Researcher: The target is L-rhamnose mutarotase from Paenibacillus: MARASFVLRISPSNYESYVDRHKNVDPELLAAFGEAGLKSYSIYYYEGLLFAYMEADNLDDVFASLSNHPASHRWGDFMSDILHKWEDGNDSKRIEEVFQFTS

The starting design is a 79-residue minibinder: SNMTIDEILDEAMAAAQALLRAFKRRVRRRGKKTPEDENTIFEFEQAIFNLGRLGYRSKDPDKYREEALEIIRRFRRRV

Co-folded model of the target and the binder:
């Protein structure tokens, strides 16, 4: 099982909007997650930072599938008014795994 | 030339994916993938996502072409 984590930013004043938008995620996007092979996807918030965590058997395939999927494009556009961009113009920055335990 | 948004997207996507494959091949030839290599690959995949997202809503082929070219320039600086 491969793992990835990445961080996004929003203004803290947009936290409630961010949460509200995730209450009814587009079903086509959820189907696209399954089709891409995504096994788990969690997002955690702290003081303007969003920490995303994904698990899949092949994350390269997941990213390639979702990056080309129309439902992902619509979701990205929908969220673009509140997601800040990093210096490279992307909404997300990959972060390092420093410890992992599996039972 | 007066390319449509879809034609610009197809051309830019092909270029970006070719550059990403070339980068991945270089990493494999080195025999080890560093954390910086993983960050670069992630950045490429996110930029490919942005090519599609921007094309999805664009109604201005010239503006979209400029945006796509900027993404491709970022790839070329890394490969």
């Amino acid at each position: 099982m491969a793992r990835a984590s990445f961080v996004l930013r929003i203004s803290p004043s947009n936290y409630e909007s961010y949460v509200d938008r995730h209450k009814n995620v587009d079903p086509e996007l959820l189907a696209a997650f399954g089709e891409a092979g995504l096994k788990s996807y969690s997002i955690y918030y702290y003081e303007g930072l969003l920490f995303a965590y994904m698990e899949a058997d092949n994350l390269d395939d997941v990213f390639a599938s979702l990056s080309n999927h129309p439902a992902s494009h619509r979701w990205g556009d929908f969220m673009s008014d509140i997601l800040h961009k990093w210096e490279d113009g992307n909404d997300s920055k990959r972060i390092e795994e420093v410890f992992q335990f599996t039972s | 030339s007066n390319m449509t948004i879809d034609e610009i997207l197809d051309e830019a996507m092909a270029a970006a994916q070719a550059l990403l494959r070339a980068f991945k091949r270089r990493v494999r030839r080195r025999g080890k993938k560093t954390p910086e290599d993983e960050n670069t690959i992630f950045e490429f995949e996110q930029a490919i996502f942005n090519l599609g997202r921007l094309g999805y809503r664009s109604k201005d082929p010239d503006k979209y072409r400029e945006e796509a070219l900027e993404i491709i320039r970022r790839f070329r600086r890394r490969v």

How does it sit?

Modeller: The structures and binding changes here are all computed, not measured in the lab. The binder's second helix makes most of the contacts. Its Phe42 rests against target Phe6, Phe63 and loop residues Ser92 to Arg94, while its Phe49 lies on target Ser67, Ser72, His73 and Gly76. Binder Lys24, Glu38 and Arg57 form salt bridges with target Asp60, Arg94 and Asp77, respectively. This design is the first parent, the running best against which a variant is compared.

Researcher: Predict the consequence of the binder swaps F42Q and Q46H for target engagement.

Modeller: Probably weaker engagement. Both sit in helix 2, where Gln46 touches target Asn90. The variant has no reliable pose. Losing binder Phe42's ring beside two target phenylalanines is a plausible cost, but neither swap is isolated.

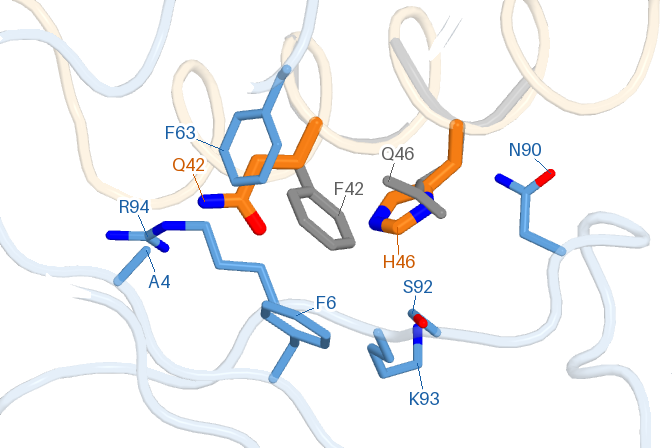
F42Q and Q46H on the parent's pose near target Phe6, Phe63 and Asn90, with old side chains gray, new ones orange and target residues blue. In every panel, a dashed line is a polar contact in that particular model; the discussion ignores those that don't recur across predictions.

Researcher: Should the variant with E38D and I48Q bind worse than the parent?

Modeller: No, it is predicted to bind about the same. In helix 2, Glu38 pairs with target Arg94 and Ile48 leans on target Ser67. Aspartate keeps the charge and glutamine adds polarity, but their placement is too uncertain to explain the tolerance.

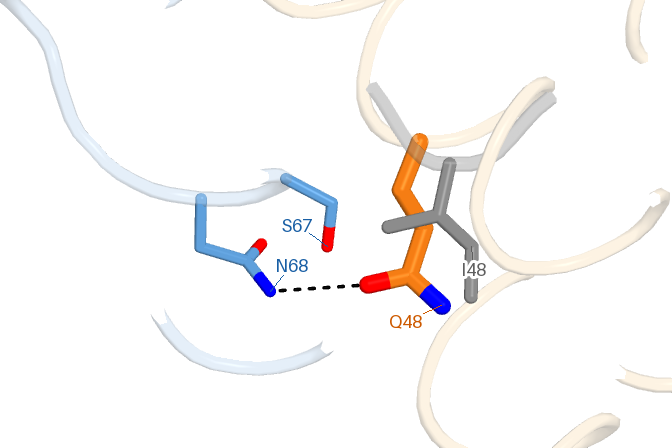
I48Q beside target Ser67 and Asn68.

Researcher: Give a verdict on F75M: tighter, looser, or the same binding?

Modeller: Looser, by prediction. Phe75, in binder helix 3, has no lasting target contact, and the variant cannot be placed confidently, so contacts offer no explanation.

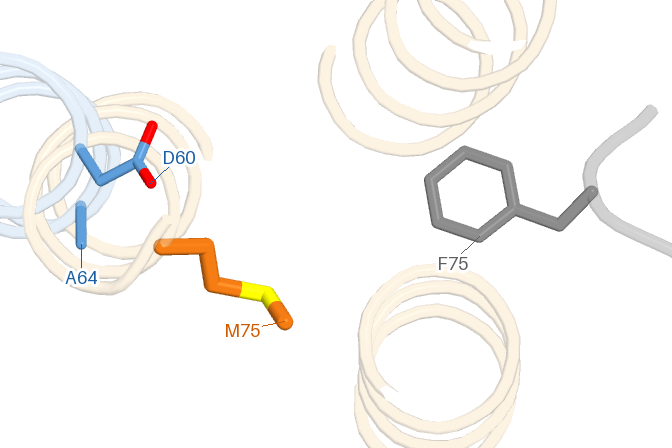
F75M on the parent's pose, with target Asp60 and Ala64.

Researcher: What would E43R with N50H do to engagement?

Modeller: Probably weaken it. In helix 2, Glu43 lies near the similarly charged target Asp88, and Asn50 hydrogen-bonds to target Asn90. Arginine could relieve the repulsion while histidine disturbs the bond, but the new pose is uncertain and their effects cannot be separated.

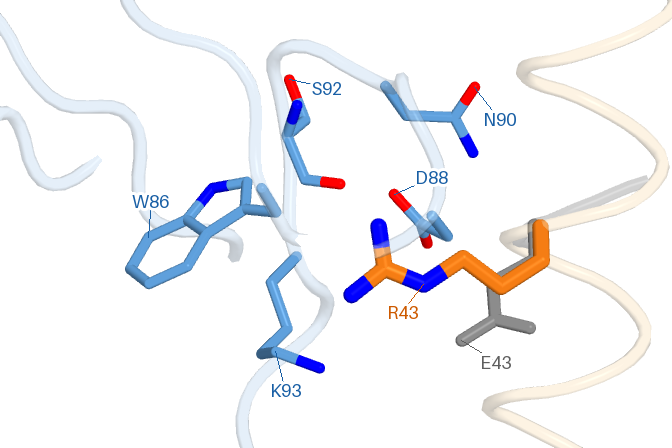
E43R on the parent's pose near target Asp88, Asn90 and Lys93.

Researcher: Should Q46D with I48L bind worse than the parent?

Modeller: Yes, worse is the prediction. Binder Gln46 and Ile48 touch target Asn90 and Ser67, respectively, and their replacements have no dependable placement. An added negative charge may suit that acidic target loop poorly, though leucine's different branching could also matter.

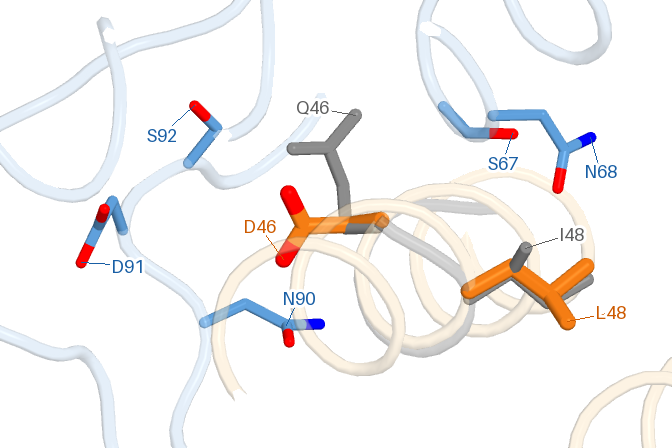
Q46D and I48L on the parent's pose near target Ser67, Asn90 and Asp91.

Researcher: Tighter, looser or the same for I48H with R53F?

Modeller: Predicted looser. Binder Ile48 meets target Ser67, while Arg53, further along helix 2, lies against target His73, Gly76 and Asp77. Removing a positive charge beside that aspartate might hurt, but with two swaps and no trustworthy pose, this is conjecture. The starting design remains the parent.

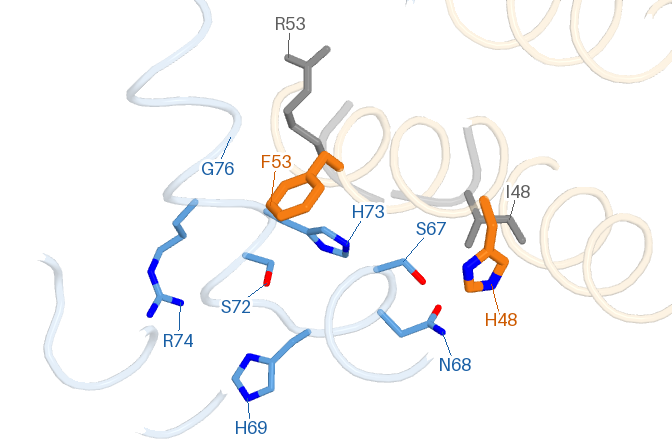
I48H and R53F on the parent's pose near target Ser67, His73 and Gly76.

Researcher: Predict the consequence of N39D for engagement.

Modeller: Probably far stronger engagement. In helix 2, Asn39's hydrogen bond to target Arg94 becomes a salt bridge from Asp39, and the backbone of binder Pro35 gains a hydrogen bond to the same arginine. Aspartate adds a complementary charge with almost no change in shape, which likely explains the gain. This variant becomes the parent.

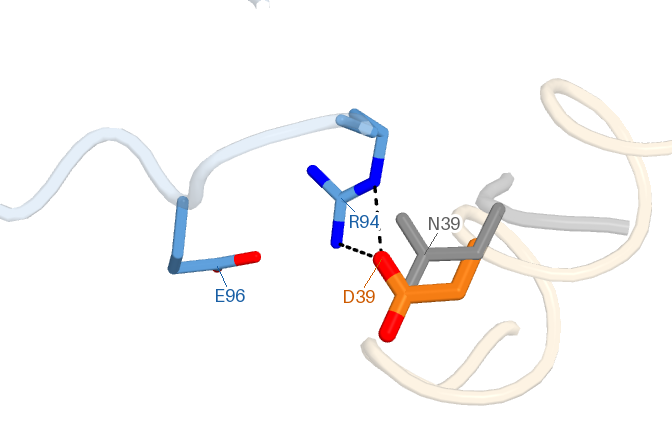
N39D beside target Arg94 and Glu96.

Researcher: On this parent, should F75M make binding worse?

Modeller: Yes, predicted binding is far worse. Binder Phe75 again has no stable target contact, and the variant's pose is unresolved. The ring may support the binder's own fold in a way that flexible methionine cannot.

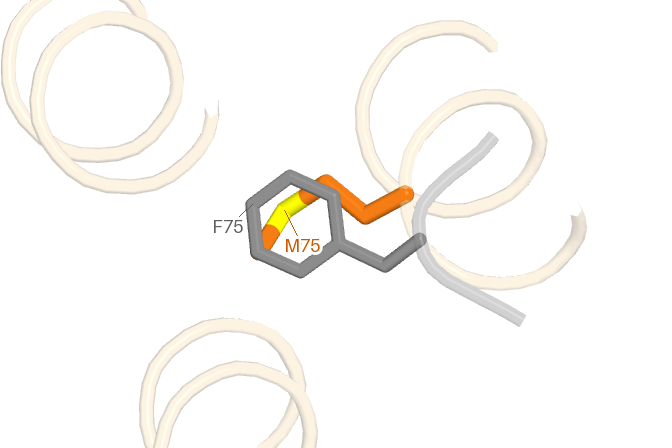
F75M, with no target residue close enough to draw.

Researcher: What is the verdict on P35R, E45Y and G55A together?

Modeller: Tighter, as modelled. All lie in helix 2. Arg35 keeps proline's contacts and adds a salt bridge to target Glu96, despite sitting near the positive target Arg94. Binder Glu45 touches target Phe63 but puts a negative charge near target Asp60. Its replacement, Tyr45, hydrogen-bonds to that aspartate and also covers target Phe63, Ala64 and Ser67. Neither glycine nor alanine at binder position 55 holds a target contact, though alanine generally favors a helix. Any of the three could contribute, and all carry forward.

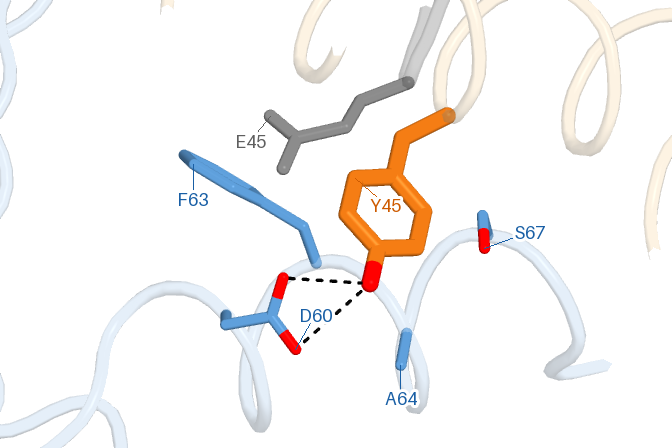
E45Y with target Asp60, Phe63, Ala64 and Ser67.

Researcher: How would R78S affect engagement?

Modeller: Probably no change. Neither residue at this helix 3 position has a steady target partner. Binder Arg35 loses its backbone hydrogen bond and binder Glu43 its salt bridge to target Lys93, apparently at little cost. The parent stays.

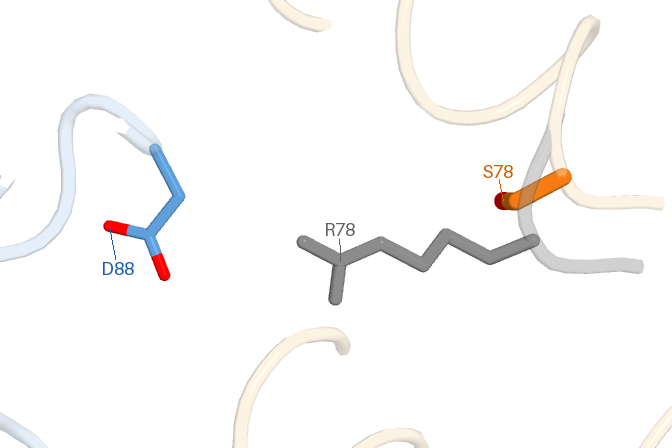
R78S with target Asp88.

Researcher: Should R35K with F42W bind worse than the parent?

Modeller: No, about the same is expected. Binder Lys35 keeps only the salt bridge to target Glu96, and Trp42 still meets target Phe6, Phe63 and Arg94. Binder Glu38 and Asp39 lose their salt bridges to that arginine, while Glu43 gains a hydrogen bond to target Asn90. Why those losses cost so little is unclear. Neither swap is kept.

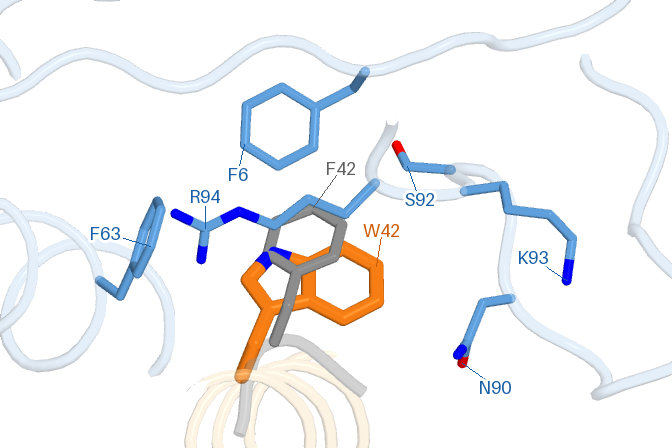
F42W, in the variant that also has R35K, beside target Phe6, Phe63 and Arg94.

Researcher: And F42W alone: tighter, looser or the same?

Modeller: The same, by prediction. The larger ring trades contact with target Phe6 for Lys93, keeping Phe63, Ser92 and Arg94, while binder Arg35 and Glu38 lose some contacts. The site seems to accept either aromatic, and the parent keeps phenylalanine.

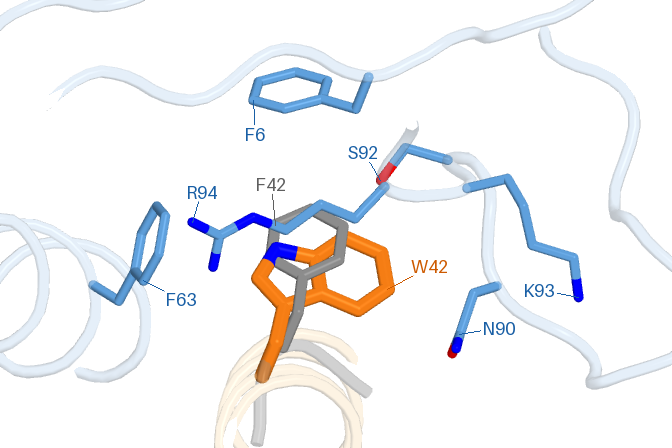
F42W among target Phe6, Phe63, Ser92, Lys93 and Arg94.

Researcher: Predict what F49I does to engagement.

Modeller: Probably much weaker engagement. Phe49, in helix 2, spans target Ser67, Ser72, His73 and Gly76, whereas isoleucine reaches only Ser67. Salt bridges from binder Asp39 and Glu43 also disappear. Hydrophobicity alone seems insufficient, and a broad, flat ring probably fits better over those mostly small target residues.

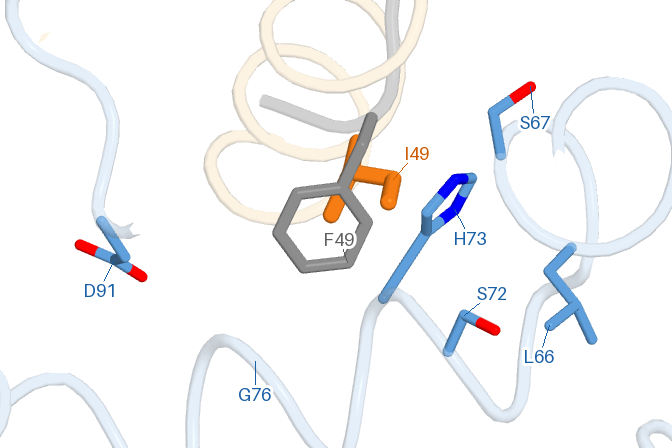
F49I with target Ser67, Ser72, His73 and Gly76.

Researcher: Should the Y45F variant bind worse than the parent?

Modeller: Yes, far worse in the prediction. The swap removes only the hydroxyl of binder Tyr45, which points to its hydrogen bond with target Asp60 as important. That remains an inference, since the variant has no reliable pose.

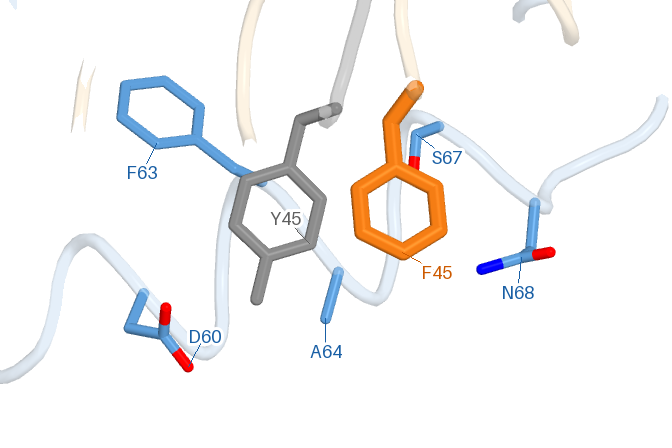
Y45F on the parent's pose near target Asp60, Phe63 and Ala64.

Researcher: Your verdict on I41H?

Modeller: Looser binding is expected. At this helix 2 position, both side chains only graze target Asp60. However, binder Tyr45 loses its hydrogen bond and packing with that aspartate, so histidine may act indirectly by unsettling the tyrosine one turn away.

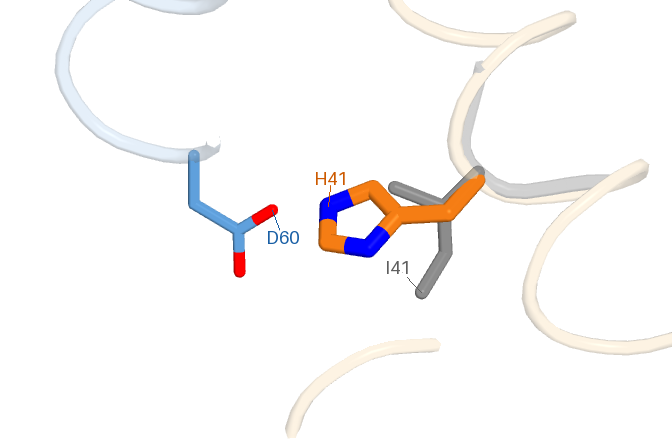
I41H near target Asp60.

Researcher: What would G52S with R74Y mean for engagement?

Modeller: Probably a large weakening. In helix 2, Gly52 just brushes target His73, whereas serine rests against it and hydrogen-bonds to target Asn68. In helix 3, binder Arg74 touches target Asp88 and bonds to its backbone, and tyrosine does neither. Binder Arg53 and Tyr56 gain contacts, but Gln17 loses its bond to target Asn68 and Phe49 leaves target Gly76. Crowding by serine or the lost loop contact could be responsible.

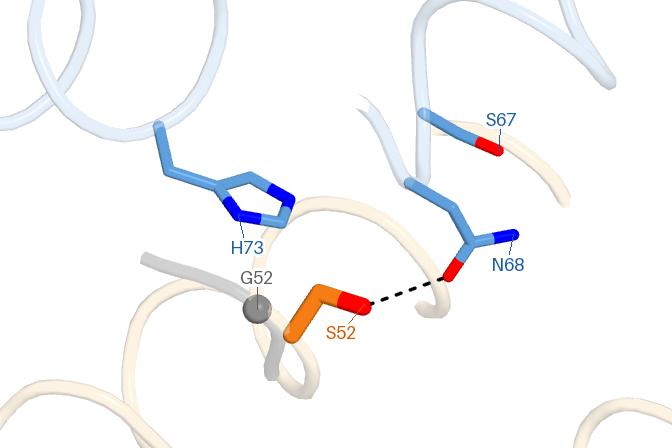
G52S with target Ser67, Asn68 and His73.

Researcher: Should F42W combined with Y45F bind worse than the parent?

Modeller: Yes, it is predicted to be far worse. Both parent rings touch target Phe63, and the new ones cannot be placed with confidence. The single swaps suggest that the missing hydroxyl is the main cost and that tryptophan does not compensate. The parent is unchanged.

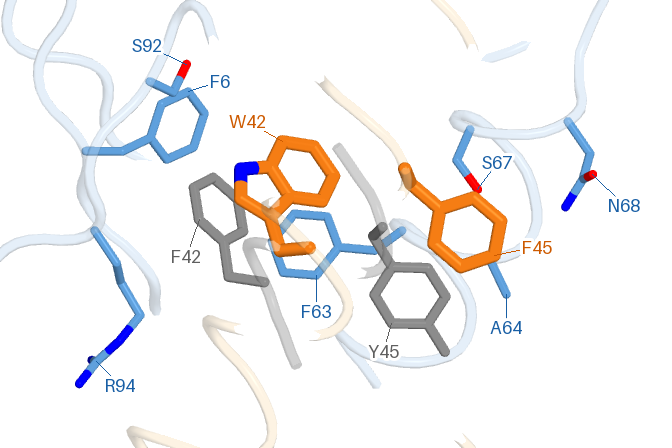
F42W and Y45F on the parent's pose near target Phe6, Phe63 and Ser67.

Researcher: Tighter, looser or the same for D6E with A16M?

Modeller: Tighter, as computed. Neither helix 1 position keeps in contact with the target before or after, so the interface doesn't explain it. Glutamate favors helices more than aspartate does, and methionine might improve internal packing, but neither swap is isolated. Both join the parent.

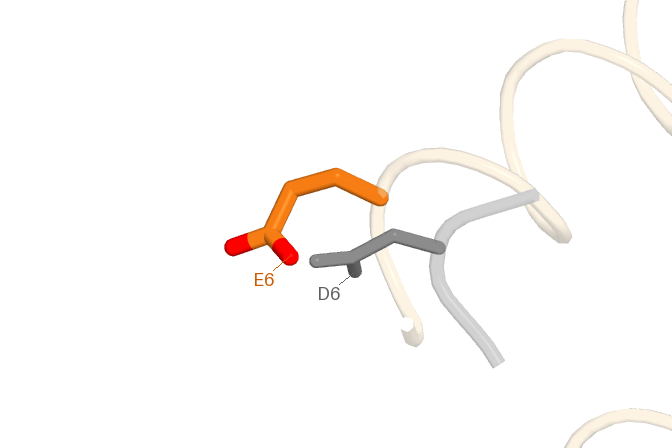
D6E with the old binder laid onto the new pose and no target residue close enough to draw.

Researcher: Predict the consequence of Y64F for engagement.

Modeller: Probably stronger engagement. In binder helix 3, neither ring has a steady target contact. Elsewhere, binder Gln46 loses a hydrogen bond to the backbone of target Asp91, which hardly explains a gain. A less polar ring may suit the binder's own packing. The swap is kept.

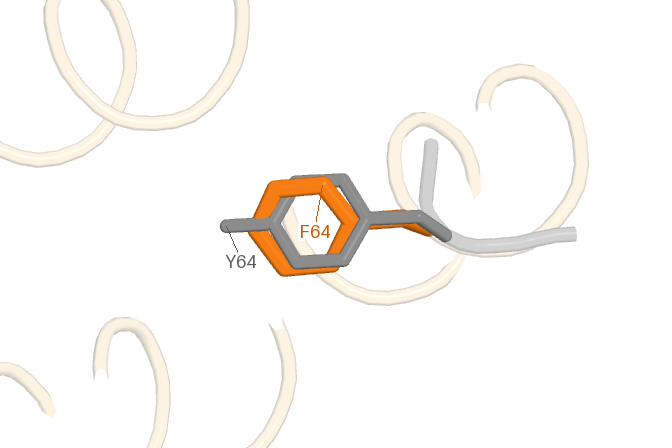
Y64F, with no target residue near enough to draw.

Researcher: Which design is best overall?

Modeller: That variant, which is predicted to bind far better than the start and has a confidently modelled interface. It carries D6E, A16M, P35R, N39D, E45Y, G55A and Y64F: SNMTIEEILDEAMAAMQALLRAFKRRVRRRGKKTREDEDTIFEFYQAIFNLGRLAYRSKDPDKFREEALEIIRRFRRRV

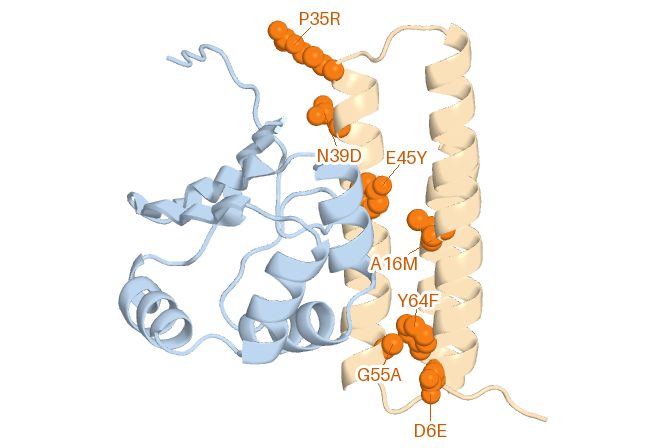
The whole final complex, with the target pale blue, the binder pale orange and side chains that differ from the start as orange spheres.

Researcher: What does this target want from a binder?

Modeller: The predictions favor a helix presenting three aromatic side chains. Binder position 42 takes phenylalanine or tryptophan against target Phe63 and the loop around Arg94. Position 45 favors tyrosine, with its ring on the target helix and its hydroxyl apparently bonded to target Asp60. Position 49 favors phenylalanine across target Ser67, Ser72, His73 and Gly76.

Around those rings, they favor complementary charges. Aspartate at binder position 39, facing target Arg94, has the clearest support, although one variant loses that salt bridge without penalty. The final design also sets binder Lys24, Arg35, Glu38 and Arg57 against target Asp60, Glu96, Arg94 and Asp77, respectively, and binder Gln46 and Asn50 hydrogen-bond to the target loop, though their individual worth is not established. Away from the interface, the predictions favor phenylalanine at binder positions 64 and 75, and Glu6 with Met16 as a pair.

They argue against removing binder Tyr45's hydroxyl, shrinking Phe49 to isoleucine, or placing histidine at 41 or methionine at 75. Glutamine at 42, histidine or aspartate at 46, serine at 52 and phenylalanine at 53 also call for caution, though each is predicted to weaken binding only as part of a pair whose swaps were not tried separately.